# Mutating a minibinder against a Bacteroidales 3-hydroxyacyl-ACP dehydratase

This site on the Bacteroidales 3-hydroxyacyl-ACP dehydratase poses a mixed chemical problem. A strand edge offers backbone hydrogen bonds, while hydrophobic side chains lie among charged and polar ones, so a binder must cover the nonpolar surface without stranding polar groups. All structures and binding effects described here are model predictions, not experimental observations.

Target sequence: MLLNSYFEITNKVATDDGFRYSVKLNPDHEVYKGHFPGMPVCPGVCSTQMIRECIQEATGVKLLISELKQVKFSSLITPNENPNLDIVFSLSDEGDSYKTKCTIESGDTTFLTLKGELKKMQ

Starting 82-residue binder: QPNLNPSEIAFYKFFLGLPLSEEQLKEVKKNPDYVKGFTLDELKERIKELIRKEPKSREQLKKNIPFLGEAIAKVAQEVLNQ

Modelled complex:
């Protein structure tokens, strides 16, 4: 669980087919000691986990990543320079799963684009 | 059995939060539209090959388990138990 240690949710707005979550990164998180000393950069996996946790919050459903159909890292996320991010996602309910398209952005900068599938857990 | 090229090694290390060499970091920055798709089974095979080629990454991958999320952490732990 990265929520409230790696990042915190600062705002949530519903959209036509999903949500926009505003988040604030913690640049002092211990993951940055190894990634990278003196130059914190968000690991790709922490970005995908943050997305999953926001979708779990939005749906109230426990979810596991079942597939990453496409992950595009358009720019490195540096938490000291860009601690405030928007996570914008759409959801398609497939019954046993959600299909999602998601971006992580700040202003006009897109850091990540993702297409994936999240399996619903009971 | 996957045969990871240097660009793929840099990508998966960046994805898994593993330390990058200066050359690997340049590779990640050089490809801003770095696009990959994979299933969890494919990720498992990519991690196996990564650890085989760079055994030093094993220890940091163990430390990263709490940050990987449940699905990816399970895959990484399966490789680490081998």
């Amino acid at each position: 669980m990265l929520l409230n240690s790696y990042f915190e949710i600062t705002n949530k707005v519903a959209t036509d087919d999903g949500f926009r979550y505003s988040v604030k990164l913690n640049p002092d998180h211990e993951v940055y000691k190894g990634h990278f000393p003196g130059m914190p950069v968000c690991p790709g996996v922490c970005s995908t986990q943050m997305i999953r946790e926001c979708i779990q919050e939005a749906t109230g459903v426990k979810l596991l990543i079942s597939e990453l159909k496409q992950v595009k890292f358009s720019s490195l996320i540096t938490p000291n320079e860009n601690p405030n991010l928007d996570i914008v996602f759409s959801l398609s309910d497939e019954g046993d799963s959600y299909k999602t398209k998601c971006t992580i952005e700040s202003g006009d900068t897109t850091f990540l684009t993702l297409k994936g599938e999240l399996k619903k857990m009971q | 059995q996957p045969n990871l090229n240097p660009s793929e090694i840099a990508f998966y290390k960046f994805f898994l939060g593993l330390p990058l060499s200066e050359e690997q970091l340049k590779e990640v920055k050089k490809n801003p539209d770095y696009v990959k798709g994979f299933t969890l089974d494919e990720l498992k095979e990519r991690i196996k090959e990564l650890i085989r080629k760079e055994p030093k990454s094993r220890e940091q991958l163990k430390k990263n388990i709490p940050f990987l999320g449940e699905a990816i952490a399970k895959v990484a732990q399966e490789v680490l138990n081998q």

Mutations are always in the binder. Each mutant is compared with its parent, the best design up to that point.

## 1. Positions 15 and 16

Changing phenylalanine 15 to isoleucine and leucine 16 to asparagine, both in helix 1, is predicted to impair binding severely. In the parent, Phe15 rests against target Gly44, Val45, Leu68 and Phe73, while Leu16 only grazes target Val45. The mutant cannot be placed reliably on the target. Losing the ring from this hydrophobic patch is a plausible cause, though Asn16 may contribute.

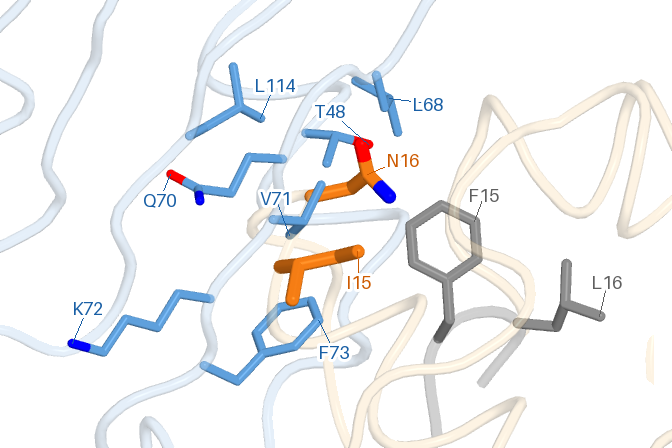
Phenylalanine 15 to isoleucine and leucine 16 to asparagine, overlaid on the parent's pose near target Leu68, Val71 and Phe73, with old side chains gray, new ones orange and target residues blue. Throughout, dashed lines are the polar contacts of just the one model drawn; some don't hold up in repeat predictions, and the text doesn't count them.

## 2. Positions 11 and 64

Phenylalanine 11 to tryptophan in helix 1, with asparagine 64 to arginine in helix 4, is predicted to improve binding. The larger ring keeps its contact with target Phe73 and also reaches target Val71, although binder Phe15 loses touch with that phenylalanine. Arg64 hydrogen-bonds to the backbone of target Val31, where the shorter asparagine had no lasting partner. Either gain could be responsible, and this mutant becomes the parent.

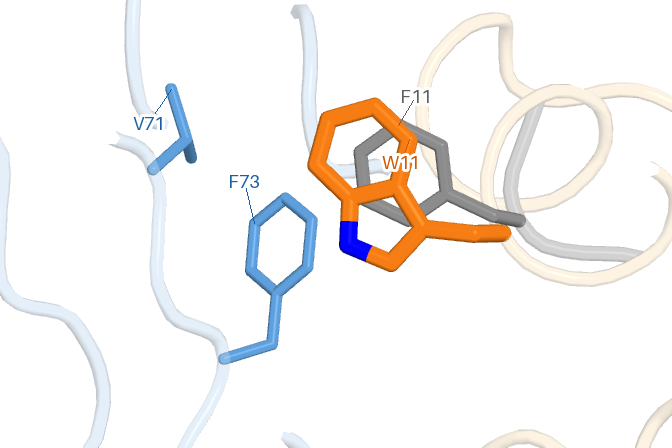
Phenylalanine 11 to tryptophan, beside target Val71 and Phe73.

## 3. Positions 18 and 71

Leucine 18 to phenylalanine and alanine 71 to valine are together expected to hurt badly. Loop residue 18 only skims target His35 and Phe36 in either form, while Val71 in binder helix 5 settles against target Leu64, which alanine merely brushed. These contacts do not explain the loss.

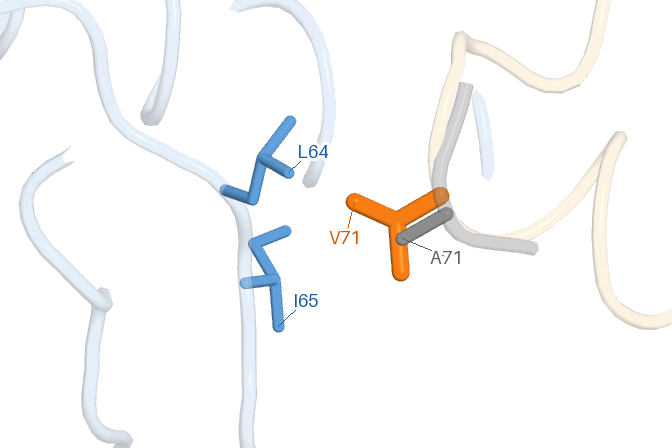
Alanine 71 to valine, beside target Leu64 and Ile65.

## 4. Positions 32 and 71

The mutant combining proline 32 to valine with alanine 71 to threonine is predicted to diminish binding. Binder Thr71 makes firmer contact with target Ile65, but loop residue 32 lets go of target Ser74. Both replacements tried at position 71 branch close to the backbone, which may suit the helix less well than alanine does.

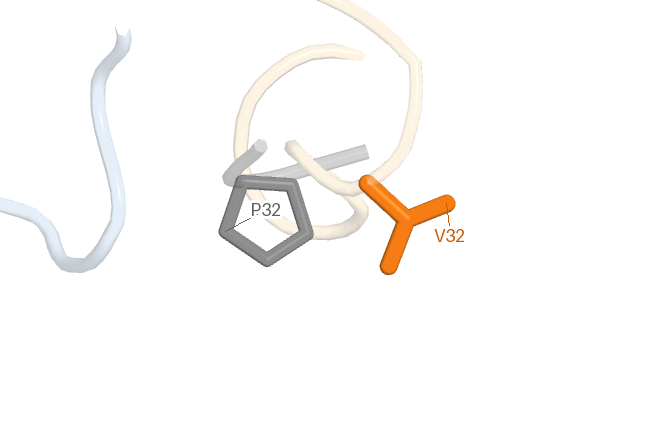
Proline 32 to valine, with the parent overlaid on the new pose and no target residue near enough to draw.

## 5. Positions 18 and 37

Leucine 18 to serine, paired with glycine 37 to asparagine, is expected to hurt. Asn37, in the binder's strand, gains contact with target Lys69 and a hydrogen bond to the backbone of target Gln70, and binder Phe15 regains target Phe73. However, Ser18 no longer reaches target Phe36, and binder Phe14 loses target His35. Looser coverage of that target loop may outweigh the gains.

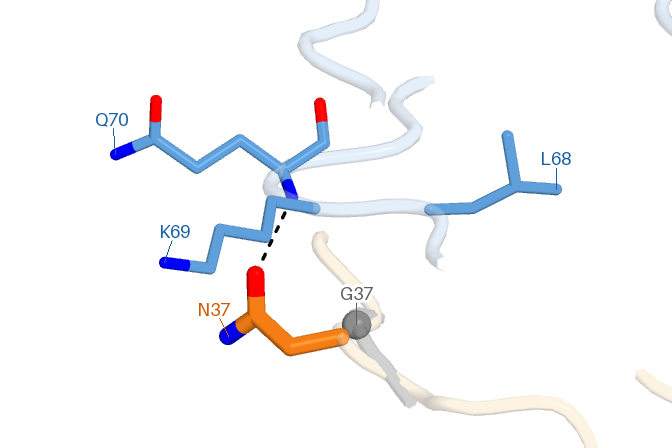
Glycine 37 to asparagine, beside target Leu68, Lys69 and Gln70.

## 6. Positions 14 and 38

A large drop in binding is predicted for phenylalanine 14 to lysine with phenylalanine 38 to arginine. Lys14, in helix 1, hydrogen-bonds to the backbone of target Cys42 but gives up the ring's contacts with target His35 and Val41. Arg38 keeps the strand's backbone bond to target Leu68 but no longer packs against it. Both mutations put charge on largely nonpolar surface, which is probably costly.

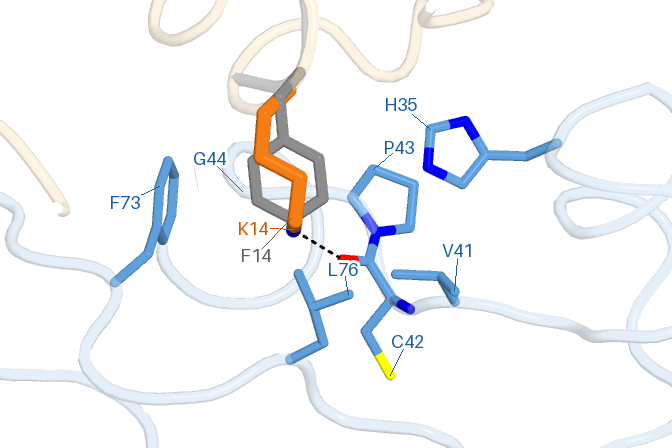
Phenylalanine 14 to lysine, among target His35, Val41, Cys42, Phe73 and Leu76.

## 7. Positions 32 and 35

Proline 32 to methionine and valine 35 to glutamate, in the loop before the binder's strand, are predicted to boost binding. Where proline met only target Ser74, the long, flexible methionine lies along target Phe73, Ser74, Ser75 and Leu76. Glu35 retains valine's contacts with target Gln70 and Lys72 and adds a hydrogen bond to the glutamine. Each side chain seems matched to its surroundings, and both are carried forward.

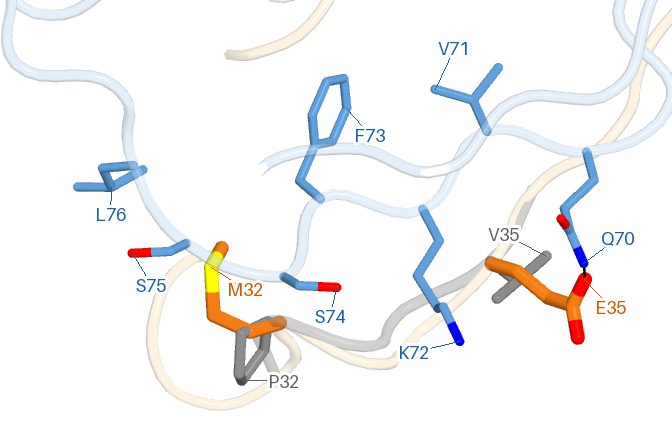
Proline 32 to methionine and valine 35 to glutamate, along target Gln70 to Leu76.

## 8. Positions 16 and 67

Changing leucine 16 to phenylalanine and phenylalanine 67 to glutamine is predicted to impair binding. Phe16 sits more firmly on target Val45. In helix 4, however, the parent's Phe67 spans target His29, Glu30 and Val31, and glutamine holds only the valine. The flat ring probably covers this stretch better.

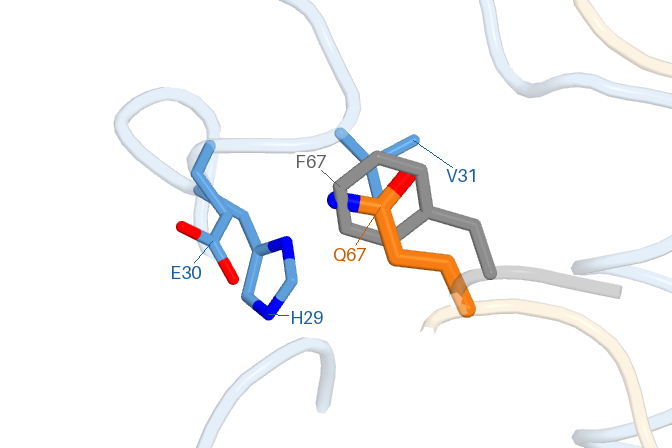
Phenylalanine 67 to glutamine, beside target His29, Glu30 and Val31.

## 9. Positions 64 and 68

In helix 4, arginine 64 to lysine with leucine 68 to glutamine is expected to hurt. Lysine preserves the hydrogen bond to the backbone of target Val31 but loses arginine's packing there. Binder Gln68 still meets target Val45, now presenting a polar amide to a hydrocarbon side chain. Either change could weaken the fit.

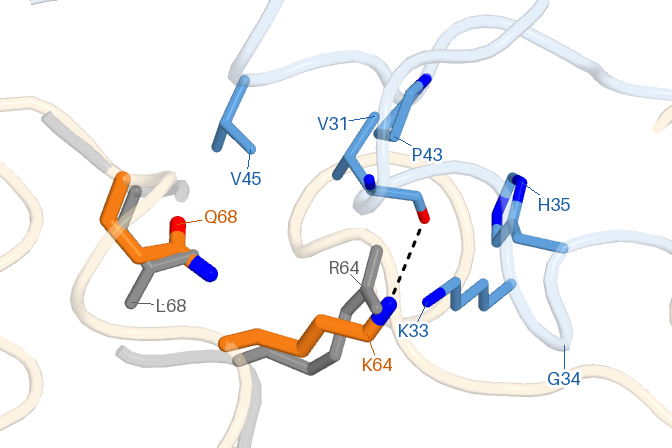
Arginine 64 to lysine and leucine 68 to glutamine, near target Val31, His35, Pro43 and Val45.

## 10. Positions 39 and 68

Threonine 39 to histidine and leucine 68 to phenylalanine are predicted to diminish binding sharply. His39, in the strand, adds a hydrogen bond to target Glu67, and binder Phe68 stays on target Val45. Elsewhere, binder Phe14 loses target Val41, and binder Glu70 loses its salt bridge to target Lys62. The bulkier ring may shift the helices, though histidine's part is not separable.

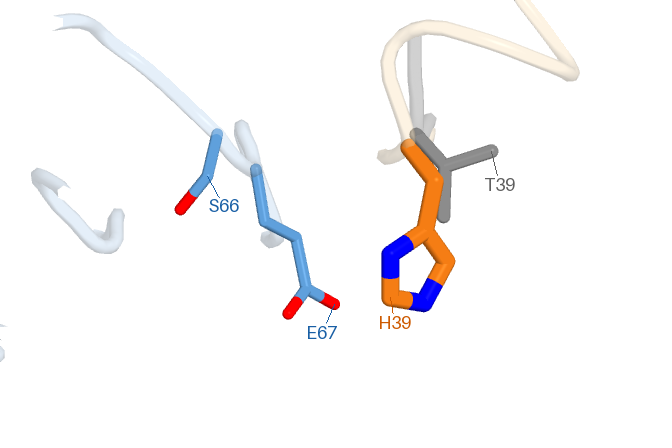
Threonine 39 to histidine, beside target Ser66 and Glu67.

## 11. Positions 35 and 38

Glutamate 35 to tyrosine, together with phenylalanine 38 to isoleucine, is expected to hurt considerably. Tyr35 still lies on target Gln70 and Lys72, but the hydrogen bond is gone, as is the negative charge beside the lysine. Ile38 keeps its contacts with target Leu68, while binder Trp11 loses target Val71. Both polar complementarity and hydrophobic fit may suffer.

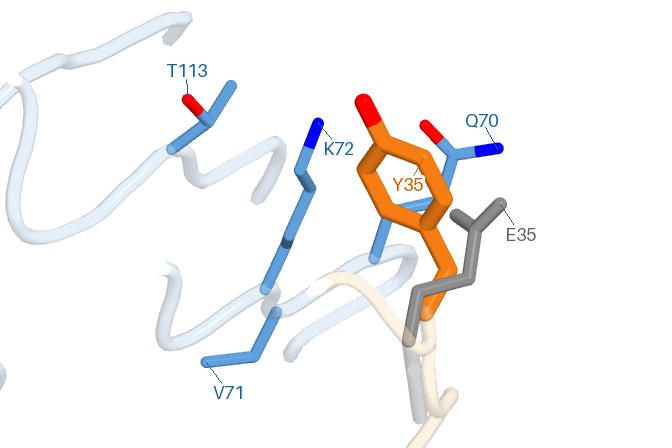
Glutamate 35 to tyrosine, near target Gln70, Val71 and Lys72.

## 12. Positions 33 and 36

Aspartate 33 to glycine and lysine 36 to tyrosine are expected to help. The parent's Asp33 only brushes the target, whereas Gly33 forms a backbone hydrogen bond with target Phe73, perhaps because glycine lets the loop bend more freely. Tyr36, a good strand former, keeps the backbone bond to target Val71. Binder Phe14 trades target Val41 for Gly44, and the salt bridge to target Lys62 lapses. The pair enters the parent.

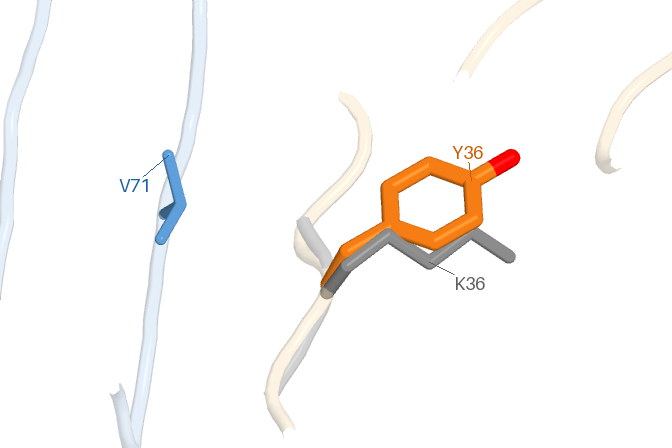
Lysine 36 to tyrosine, beside target Val71.

## 13. Positions 14 and 17

Phenylalanine 14 to methionine with glycine 17 to glutamate is predicted to impair binding greatly. Met14 keeps target His35 and Leu76 and reaches target Phe36, but loses target Phe73 and the backbone bond to target Gly44. Loop residue Glu17 presses on target Val31, His35 and Pro43, where glycine made little contact. The new bulk may displace the end of helix 1.

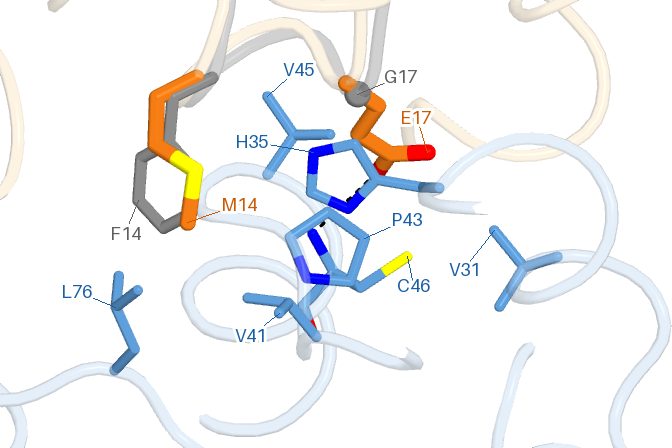
Phenylalanine 14 to methionine and glycine 17 to glutamate, near target Val31, His35, Pro43 and Leu76.

## 14. Positions 38 and 64

Combining phenylalanine 38 to tryptophan with arginine 64 to tyrosine is expected to hurt substantially. Trp38 extends to target Ile65, while binder Phe15 loses target Leu68, suggesting crowding. Tyr64 rests on target Val31 and Pro43 but lacks arginine's hydrogen bond.

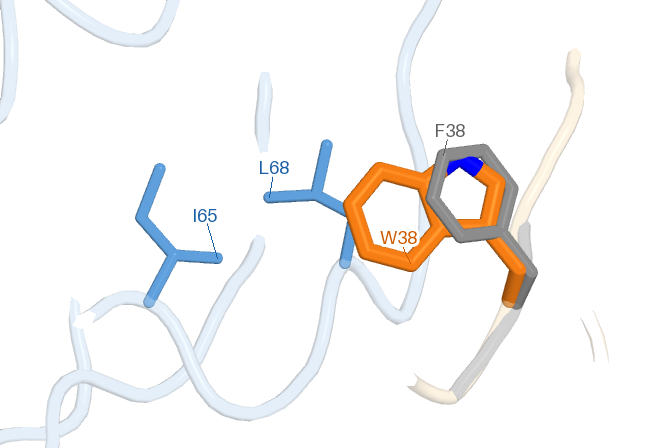
Phenylalanine 38 to tryptophan, beside target Ile65 and Leu68.

## 15. Positions 68 and 69

Leucine 68 to tryptophan and glycine 69 to tyrosine are predicted to diminish binding drastically. In the parent, binder Leu68 sits on target Val45, and the adjoining loop glycine just reaches target Gln49. The model finds no dependable placement for the mutant, possibly because this turn has no room for large rings.

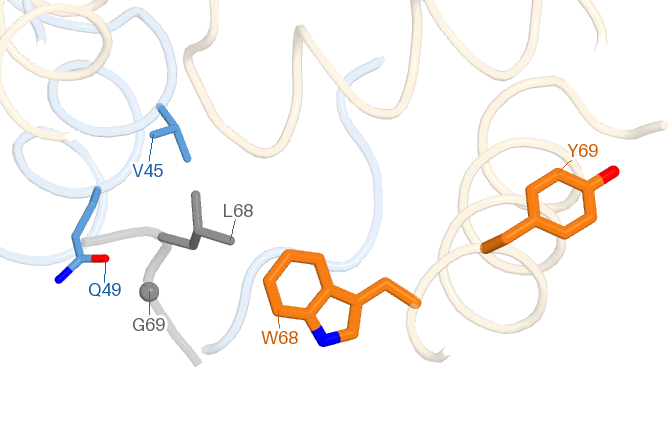
Leucine 68 to tryptophan and glycine 69 to tyrosine, overlaid on the parent's pose near target Val45 and Gln49.

## 16. Positions 14 and 38

Phenylalanine 14 to leucine, alongside phenylalanine 38 to methionine, is predicted to impair binding. Leu14 retains target Phe73 and Leu76 but no longer packs against target His35 or Gly44. Met38 keeps its contacts with target Leu68. Both replacements are hydrophobic, so shape appears to matter as well.

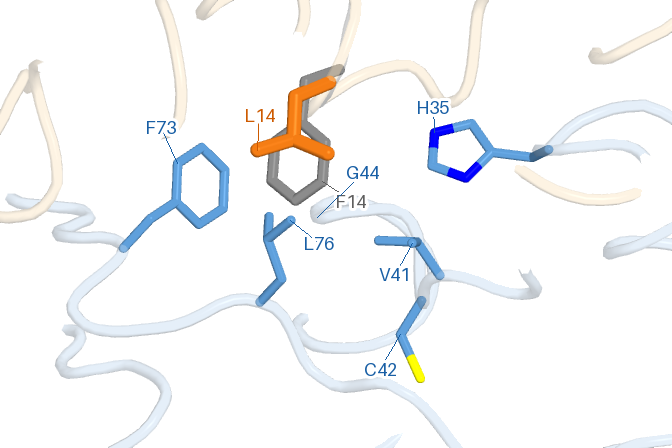
Phenylalanine 14 to leucine, among target His35, Gly44, Phe73 and Leu76.

## 17. Positions 16 and 32

A steep decline in binding is predicted for leucine 16 to alanine with methionine 32 to leucine. Residue 16 remains at the fringe of target Val45, Leu32 loses target Ser74, and binder Phe67 loses target Val31. These changes seem modest for the outcome, so Leu16 may also support the binder's own fold.

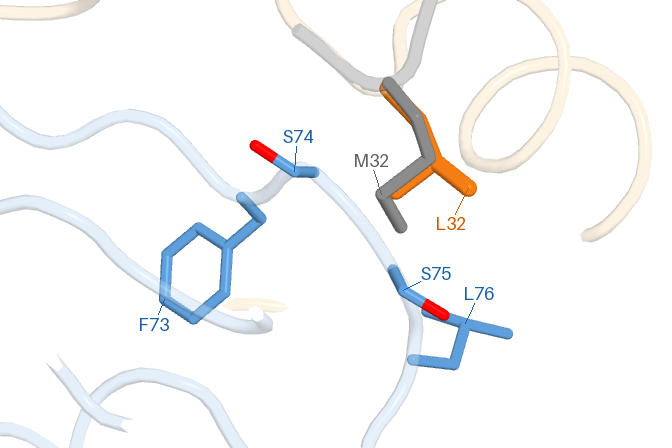
Methionine 32 to leucine, beside target Phe73, Ser74, Ser75 and Leu76.

## 18. Positions 14 and 64

Phenylalanine 14 to leucine with arginine 64 to tyrosine is expected to hurt. Leu14 again gives up target His35, and Tyr64 again exchanges a hydrogen bond for packing on target Val31 and Pro43. The penalty is smaller than in mutant 14, which shares Tyr64, suggesting that Trp38 costs more than Leu14.

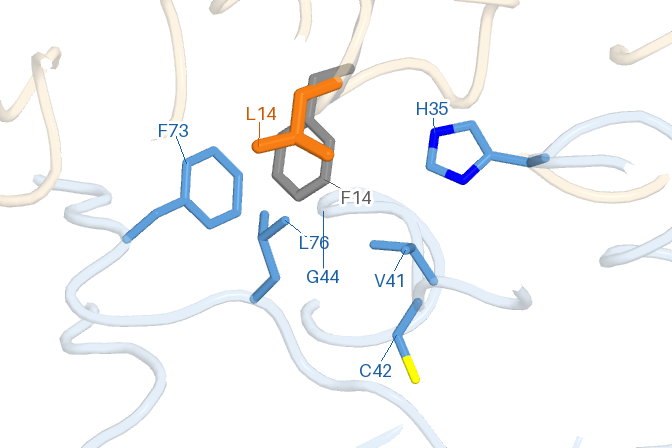
Phenylalanine 14 to leucine, near target His35, Val41, Gly44 and Phe73.

## 19. Positions 68 and 72

Leucine 68 to isoleucine in helix 4 and isoleucine 72 to leucine in helix 5 are predicted to diminish binding. Both stay on target Val45, and the salt bridge to target Lys62 returns, though binder Phe14 stops packing on target Gly44. The contacts offer no clear explanation, but branching may affect how closely the pair fits the valine.

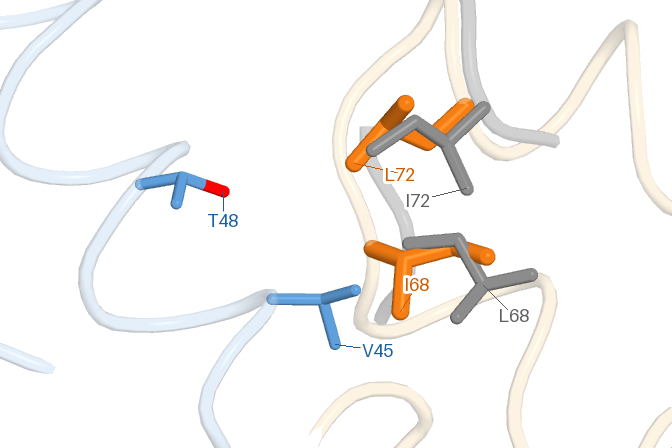
Isoleucine 72 to leucine and leucine 68 to isoleucine, beside target Val45 and Thr48.

## What the predictions favor

Mutant 12 is the best design overall. It carries Trp11, Met32, Gly33, Glu35, Tyr36 and Arg64, has a confidently modelled interface, and is predicted to improve binding greatly over the start.

Final sequence: QPNLNPSEIAWYKFFLGLPLSEEQLKEVKKNMGYEYGFTLDELKERIKELIRKEPKSREQLKKRIPFLGEAIAKVAQEVLNQ

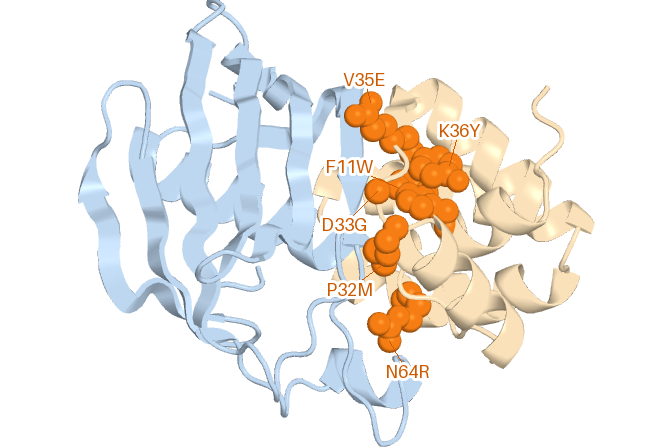
The final complex, with the target pale blue, the binder pale orange and side chains that differ from the start shown as orange spheres.

Because every mutant changes two positions, preferences at single positions remain inferences. The predictions favor an aromatic cluster of binder Trp11, Phe14, Phe15 and Phe38 over target His35, Val45, Leu68, Val71 and Phe73. They also favor backbone pairing from binder residues 33, 36 and 38 to target Phe73, Val71 and Leu68. Along that edge, flexible Met32 covers target Phe73 to Leu76, and Glu35 suits target Gln70 and Lys72. On the helical side, binder Arg64 supplies a long hydrogen-bond donor to target Val31, Phe67 covers target His29 to Val31, and Leu68 and Ile72 fit target Val45.

The models disfavor mutants that replace the binder's interface phenylalanines, especially with charged residues, enlarge binder residues 17, 69 or 71, or alter its Leu68. An added hydrogen bond or contact often accompanies weaker predicted binding, so it appears worth having only when the existing packing survives.